A phenylalanine, lying among the largely hydrophobic side chains of a β-sheet, is the landmark of this site on a mannose-6-phosphate isomerase type II C-terminal domain-containing protein from a Candidatus Kaiserbacteria bacterium. The binder is a helical minibinder of 86 residues. All structures and binding effects here are computed, and only experiments could confirm them.

Target sequence: MRFLDKRPWGWMFKFVHTQHCWIKLIHVIGRTSLQSHKQRTEYHLSFWCIKKINPLEKHRMEPGWYIEYAHGIPTEEDIVRYEDDYGRT

Starting binder: QLKEELKLARESAKLALKVVEGIKNGDDEAIAEYAYKLSEKLQKENGGDAAEVSRDIDELIRYLKNGDVDEIIRMLTSIIIILEAQ

Modelled complex:
């Protein structure tokens, strides 16, 4: 398993991945897509706030550093994208 | 089994915090010690090639050195507290 995942908008490092949870450190440098998840709850911790994202809630991450804690069934296949900042809507 | 998963998660978050604290303090020995411990833990829990995991962690450390380490420490401390409350 690779723990570092580089993306066009930044990078993620997953330092916890168990059957029912993951924790990632995320650095968003560019614009991200509007997306949701069907089978997990996420908490996004930034410098000044904690945001809870329930299943099926749409969200977009603004540039910054985050810790993401997810529990439920955390898989990448669970993502639904509604907008693509790179012209792939 | 979820309680055990949360314990493992808390332990990994604490190791990551120690790495970032080492970066903040310029403590190369602490960085190396906790990066090694984190690498070993991730390999044991999730599998993977030791060299690949070590390279991923080395690259993470390079990214962290260019980041706002105080902000990262605050976020890691917060997630540890959340995990302990579970």
């Amino acid at each position: 398993m690779r723990f570092l995942d580089k993306r066009p908008w930044g990078w993620m490092f997953k330092f916890v991945h168990t059957q029912h949870c993951w924790i990632k450190l995320i650095h968003v440098i560019g614009r991200t897509s509007l997306q949701s998840h069907k089978q997990r709850t996420e908490y996004h911790l930034s410098f000044w706030c904690i945001k809870k994202i329930n299943p099926l809630e749409k969200h977009r991450m603004e540039p910054g550093w985050y810790i993401e804690y997810a529990h439920g069934i955390p898989t990448e296949e669970d993502i639904v994208r509604y907008e693509d900042d790179y012209g792939r809507t | 089994q979820l309680k055990e998963e949360l314990k493992l998660a808390r332990e990994s978050a604490k190791l990551a915090l120690k790495v970032v604290e080492g970066i903040k303090n310029g403590d190369d020995e602490a960085i190396a010690e906790y990066a090694y411990k984190l690498s070993e833990k991730l390999q044991k829990e999730n599998g993977g090639d030791a060299a690949e995991v070590s390279r991923d962690i080395d690259e993470l450390i390079r990214y962290l050195k260019n980041g706002d380490v105080d902000e990262i420490i605050r976020m890691l401390t917060s997630i540890i507290i959340i995990l302990e409350a579970q």

That landmark is the target's Phe15, which the binder meets with Ser12, Leu42 and Leu76. Each mutant is made from the running best, initially the starting binder, and compared with it. Substitutions always refer to the binder.

What Ile82 to Met produces is essentially unaltered predicted binding. In helix 4, isoleucine only grazes the target's Leu45 and Ile50, while the longer methionine reaches its Tyr69. That contact brings no clear benefit, and the substitution is not kept.

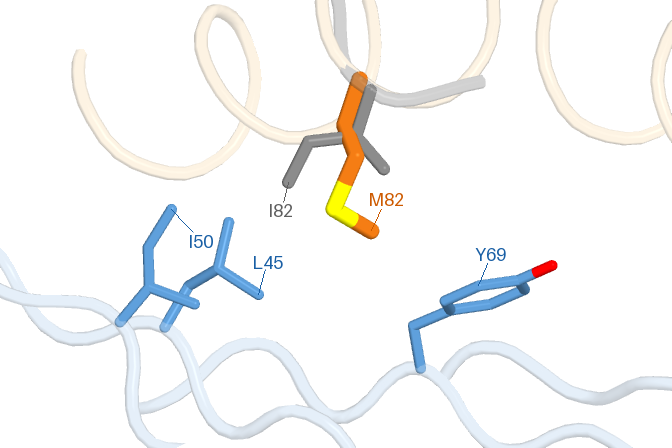
Ile82 to Met near Leu45, Ile50 and Tyr69, with the old side chain gray, the new one orange and target residues blue. Throughout, dashed lines are the polar contacts of just the one model drawn; the text goes by what most predictions agree on, which may be fewer bonds.

In the presence of Ser12 to Lys, Ile57 to Arg and Tyr63 to Ile, modelled binding appears diminished. The original residues rest on the target's Phe15, Phe13, and Leu4 and Trp11, respectively. The mutant has no reliably placed complex to inspect. Long, charged side chains plausibly suit those aromatic rings poorly, but no single substitution can be blamed.

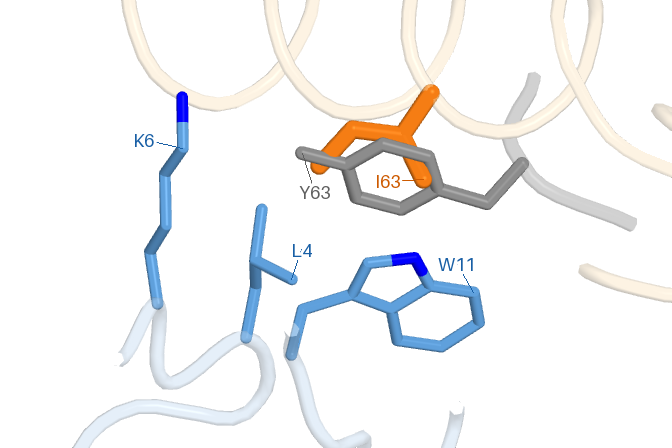
Tyr63 to Ile, with the target's Leu4, Lys6 and Trp11.

In silico, Ala13 to Thr, Asp56 to Phe and Ser78 to Ala should together lower affinity. Thr13 gains contact with the target's Phe15, and position 78 stays marginal. In helix 3, Asp56 forms a salt bridge with the target's Arg2 and hydrogen bonds to the backbone of its Phe3 and Leu4. Phenylalanine can only lie against those last two residues, so lost polar bonding is a likely cost.

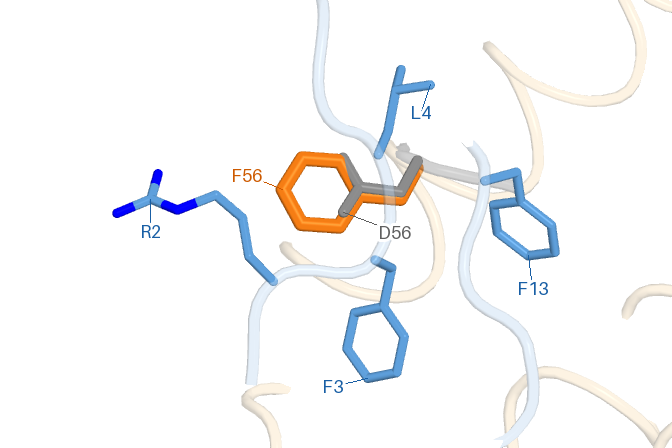
Asp56 to Phe, with the target's Arg2, Phe3, Leu4 and Phe13.

The predicted effect of Asp68 to Leu on binding is positive. Aspartate, in the loop before helix 4, has no lasting contact with the target, whereas leucine settles against its Phe47 and Trp65. A hydrophobic side chain probably covers these rings better than a carboxylate, which prefers water. This mutant becomes the running best.

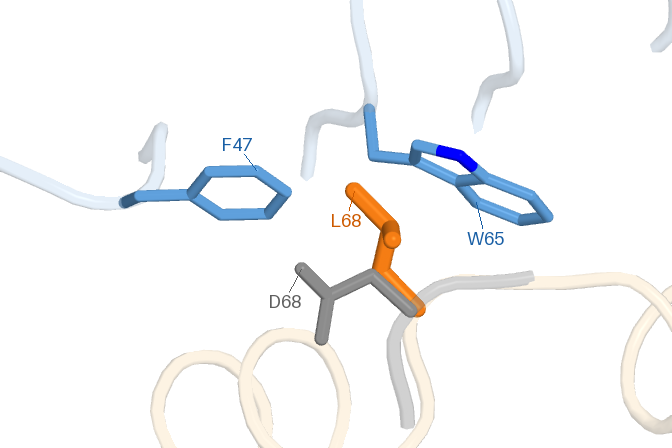
Asp68 to Leu, with the target's Phe47 and Trp65.

Should Asn46 to Tyr be made, recognition of the target is expected to deteriorate. In helix 2, both side chains touch the target's Met1 and Phe3 and hydrogen bond to the backbone of its His17. Tyrosine also leans on His17, so the contacts do not explain the decline.

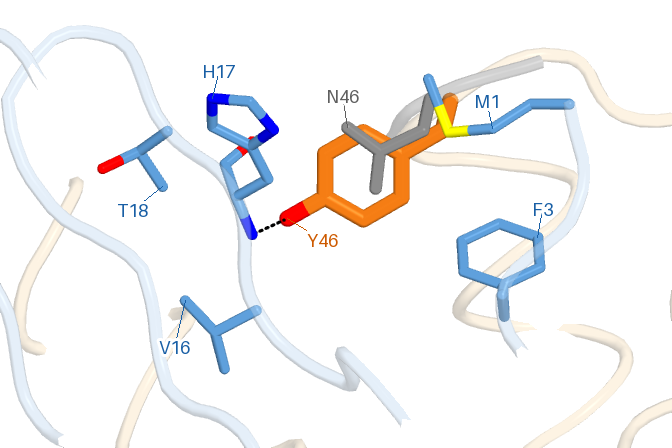
Asn46 to Tyr, with the target's Met1, Phe3, Val16, His17 and Thr18.

Glu5 to Met produces much weaker predicted binding. From helix 1, glutamate hydrogen bonds to the target's Thr18 and to both the side chain and backbone of its His20. Methionine touches the target's Thr18 and Cys21 but makes none of these bonds, which suggests that this loop needs a polar partner.

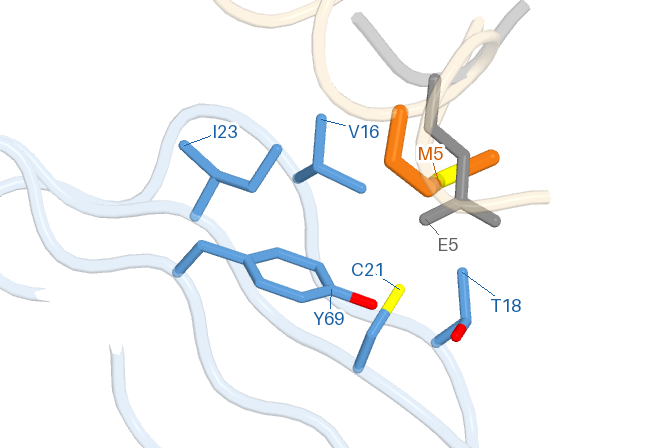
Glu5 to Met near the target's Thr18 and Cys21, with the old binder superimposed on the new pose.

With Glu5 to Asn, modelled binding appears diminished. Asparagine keeps the hydrogen bond to the target's Thr18 but, shorter and uncharged, loses its His20. Polarity alone seems insufficient.

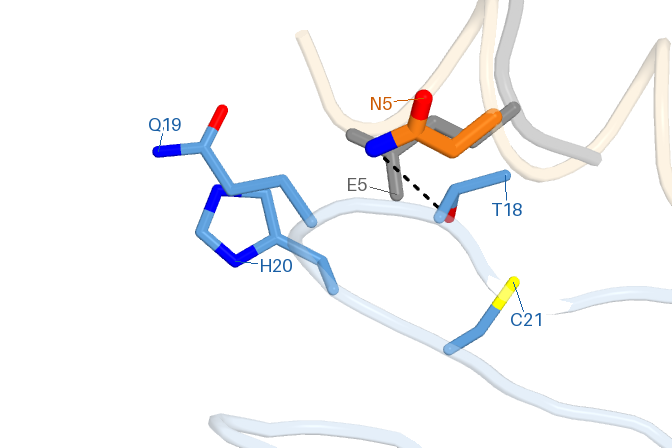
Glu5 to Asn, with the target's Thr18, Gln19, His20 and Cys21.

In silico, Ile57 to Leu should not appreciably alter affinity. Both isomers sit in helix 3 against the target's Phe13, apparently covering it about equally well. Ile57 stays.

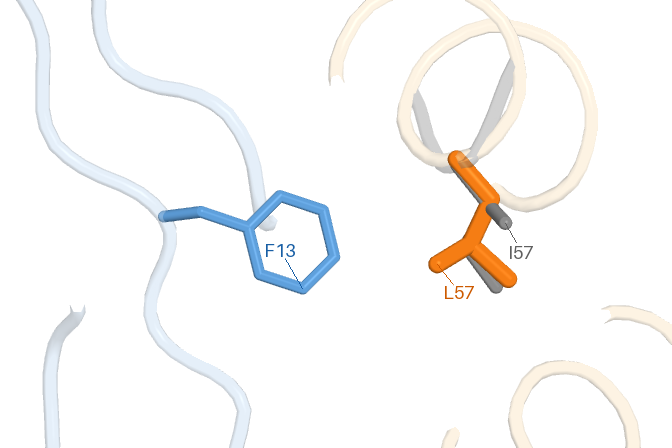
Ile57 to Leu, with the target's Phe13.

The computed effect of Leu76 to Phe on binding is positive. In the running best, this helix 4 leucine rests only on the target's Ile67. Phenylalanine also reaches its Phe15 and Leu25, probably filling hydrophobic space over the sheet. Although the binder's Ala9 and Asn46 lose contacts, this mutant becomes the running best.

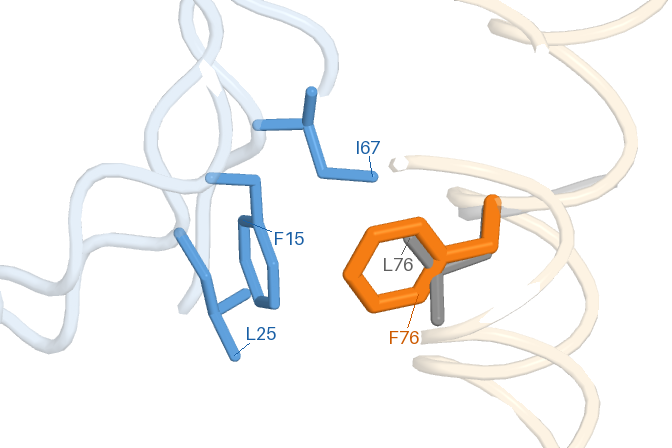
Leu76 to Phe, with the target's Phe15, Leu25 and Ile67.

Should Ile79 to Leu be made, predicted recognition continues about unaltered. This helix 4 position keeps the target's Ile67 and Tyr69 and trades its Leu45 for Ile23. The exchange of hydrophobic partners looks even, and the substitution is set aside.

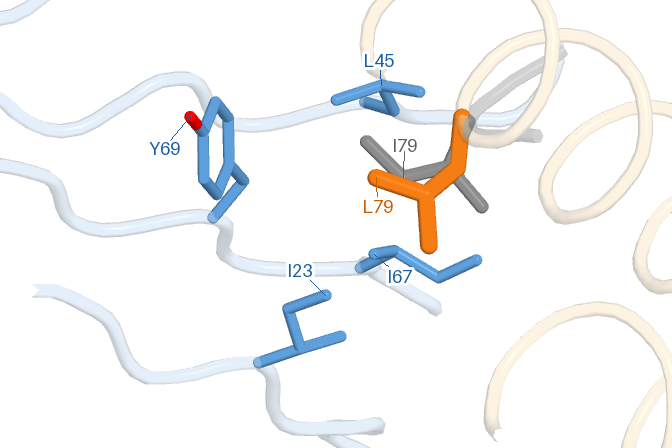
Ile79 to Leu, with the target's Ile23, Leu45, Ile67 and Tyr69.

What Ser12 to Thr, Ile57 to Val and Leu60 to Asn produce is far weaker predicted binding. Thr12 adds contact with the target's Val16 but lacks serine's hydrogen bond to the Phe15 backbone. Val57 scarcely reaches the target's Phe13, and Asn60 loses Phe15 while placing an amide against Trp11 and Phe13. Poorer cover of this aromatic cluster is a likely cause, though the substitutions cannot be separated.

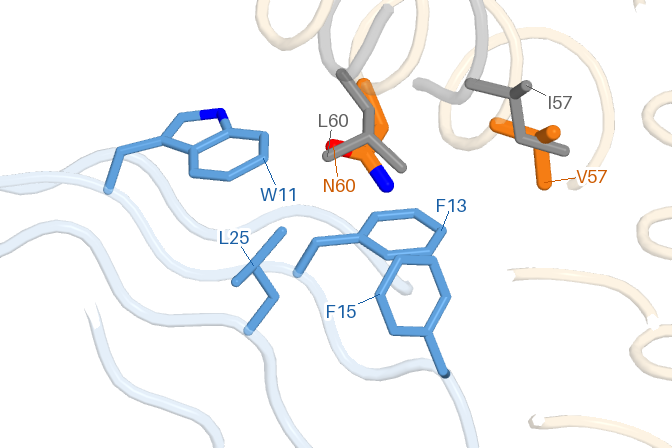
Leu60 to Asn and Ile57 to Val, with the target's Trp11, Phe13, Phe15 and Leu25.

In the presence of Leu6 to Tyr, Glu71 to Gly and Phe76 to Val, modelled binding appears diminished. Position 6 only brushes the target's Tyr69 either way. Gly71 largely gives up the target's Phe47, and Val76 keeps its Ile67 but loses Phe15 and Leu25. This fits a preference for bulk at 76, although glycine may also destabilize helix 4.

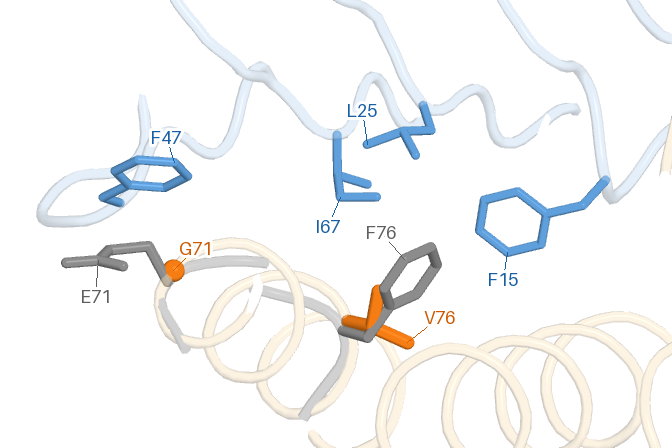
Phe76 to Val and Glu71 to Gly, with the target's Phe15, Leu25, Phe47 and Ile67.

In silico, Glu5 to Asp should lower affinity. Aspartate retains the charge and the hydrogen bond to the target's Thr18, but not the bonds to its His20. Being one carbon shorter, it probably cannot span the loop.

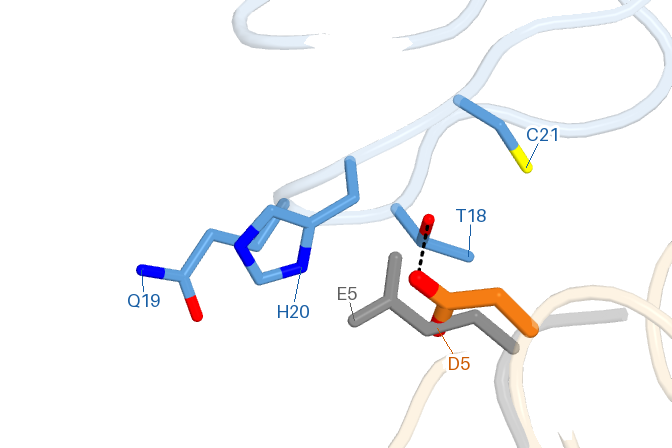
Glu5 to Asp, with the target's Thr18, Gln19, His20 and Cys21.

The predicted effect of Leu2 to His, Glu71 to Leu and Met75 to Val is strongly negative. Position 2 remains peripheral, and Leu71 adds the target's Trp65 to its contact with Phe47. Met75 stretches from helix 4 across the target's Ser46, Phe47, Trp65, Tyr66 and Ile67, whereas valine retains only Ile67. That retreat is the likeliest cause, though it is not tested alone.

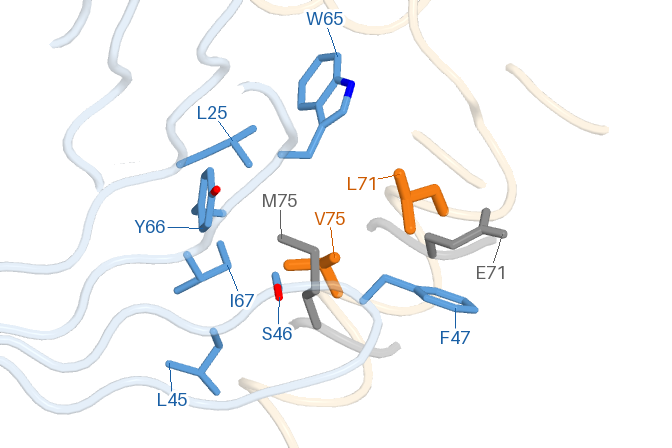
Met75 to Val and Glu71 to Leu, with target residues including Ser46, Phe47, Trp65, Tyr66 and Ile67.

Should Glu5 to Gln be made, recognition is expected to deteriorate. Glutamine is long enough to touch the target's His20, yet hydrogen bonds only to its Thr18. The carboxylate, with its pair of accepting oxygens, therefore seems to matter as well as length.

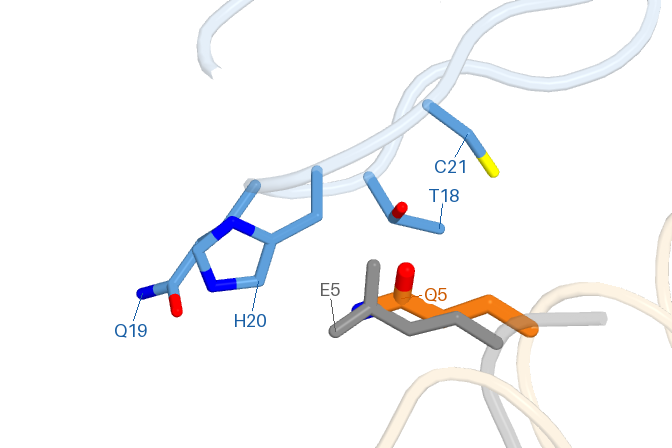
Glu5 to Gln, with the target's Thr18, Gln19, His20 and Cys21.

What Gly67 to Ile produces is weaker computed binding. Isoleucine lies against the target's Trp65, which glycine hardly touches, but the binder's Ser12 loses its hold on the target's Phe15. One possibility is that the loop needs a backbone shape that glycine adopts easily and a branched residue resists.

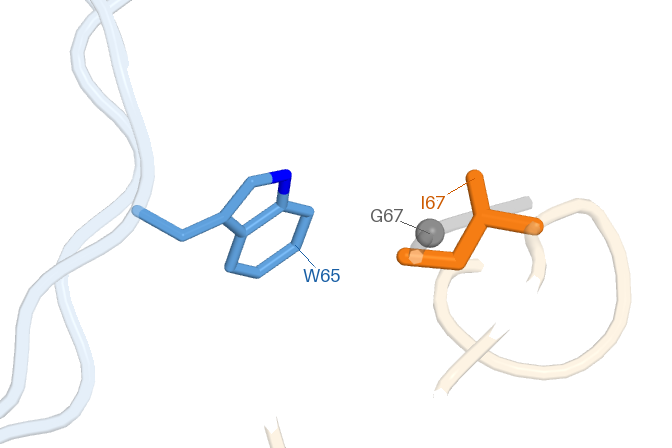
Gly67 to Ile, with the target's Trp65.

With Leu68 to Trp, modelled binding appears unaffected. Both side chains rest on the target's Phe47, so the larger ring seems to add little at this loop. Leu68 stays.

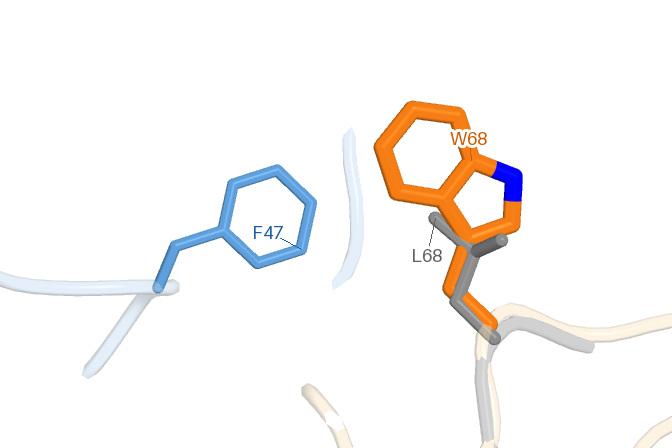
Leu68 to Trp, with the target's Phe47.

In silico, Glu5 to Asp, Tyr63 to Leu and Leu68 to Asp should sharply lower affinity. Leu63 preserves contact with the target's Leu4 and Trp11. However, Asp5 loses the hydrogen bonds to its Thr18 and His20, and Asp68 abandons its Phe47. Each aspartate is disfavored in an earlier single comparison, so their costs plausibly add up.

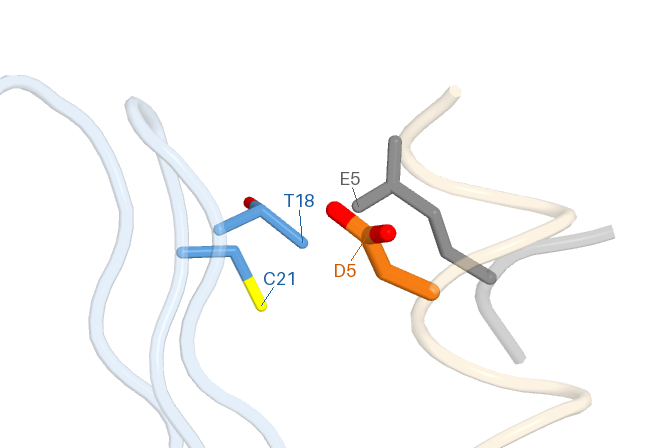
Glu5 to Asp near the target's Thr18 and Cys21, with the old binder overlaid on the new pose.

The predicted effect of Asp56 to Glu, Ile79 to Leu and Ile82 to Met is positive. Glu56 gives up the salt bridge with the target's Arg2 but keeps the backbone hydrogen bonds to its Phe3 and Leu4. Leu79 shifts from the target's Leu45 to Ile23, while Met82 spreads over its Tyr43, Leu45, Ile50 and Tyr69. Leu79 and Met82 each change little when tried singly, so the gain may come from their cooperation, from Glu56, or from both. This mutant becomes the running best.

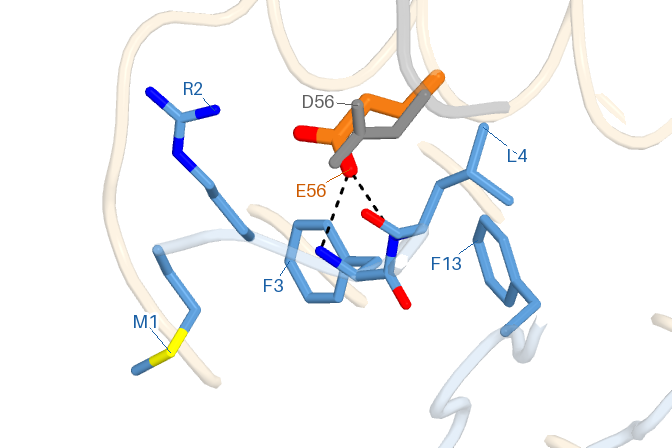
Asp56 to Glu, with the target's Met1, Arg2, Phe3, Leu4 and Phe13.

The overall best design thus carries Asp56 to Glu, Asp68 to Leu, Leu76 to Phe, Ile79 to Leu and Ile82 to Met. It is predicted to bind far better than the starting binder, with a confidently modelled interface.

Final binder: QLKEELKLARESAKLALKVVEGIKNGDDEAIAEYAYKLSEKLQKENGGDAAEVSREIDELIRYLKNGLVDEIIRMFTSLIIMLEAQ

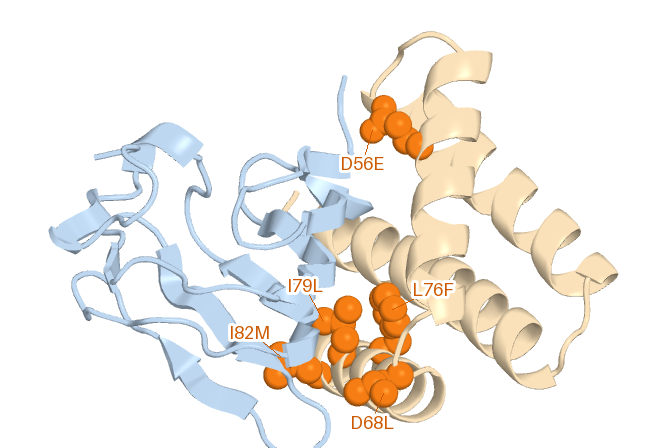
The whole final complex, with the target pale blue, the binder pale orange and side chains that differ from the start as orange spheres.

The predictions favor broad hydrophobic cover of this target's sheet. On the binder, that means phenylalanine at 76 over the target's Phe15 and Ile67, a long methionine at 75 beside its Trp65, and leucine at 79 with methionine at 82 around its Tyr69. The binder's Leu42, Leu60 and Tyr63, with isoleucine or leucine at 57, cover the region of the target's Phe3, Trp11 and Phe13. Binder position 68 does well with leucine or tryptophan near the target's Phe47 and Trp65.

At the edges, the predictions favor polar anchors: glutamate specifically at 5 for the target's Thr18 and His20, and a carboxylate at 56 for the backbone of its Phe3 and Leu4. They disfavor every tested replacement of Glu5, aspartate at 68, and the added bulk of tyrosine at 46 or isoleucine at 67. On the less direct evidence of combined mutants, they also argue against shrinking 75 or 76 and against charged or polar side chains at 57 and 60.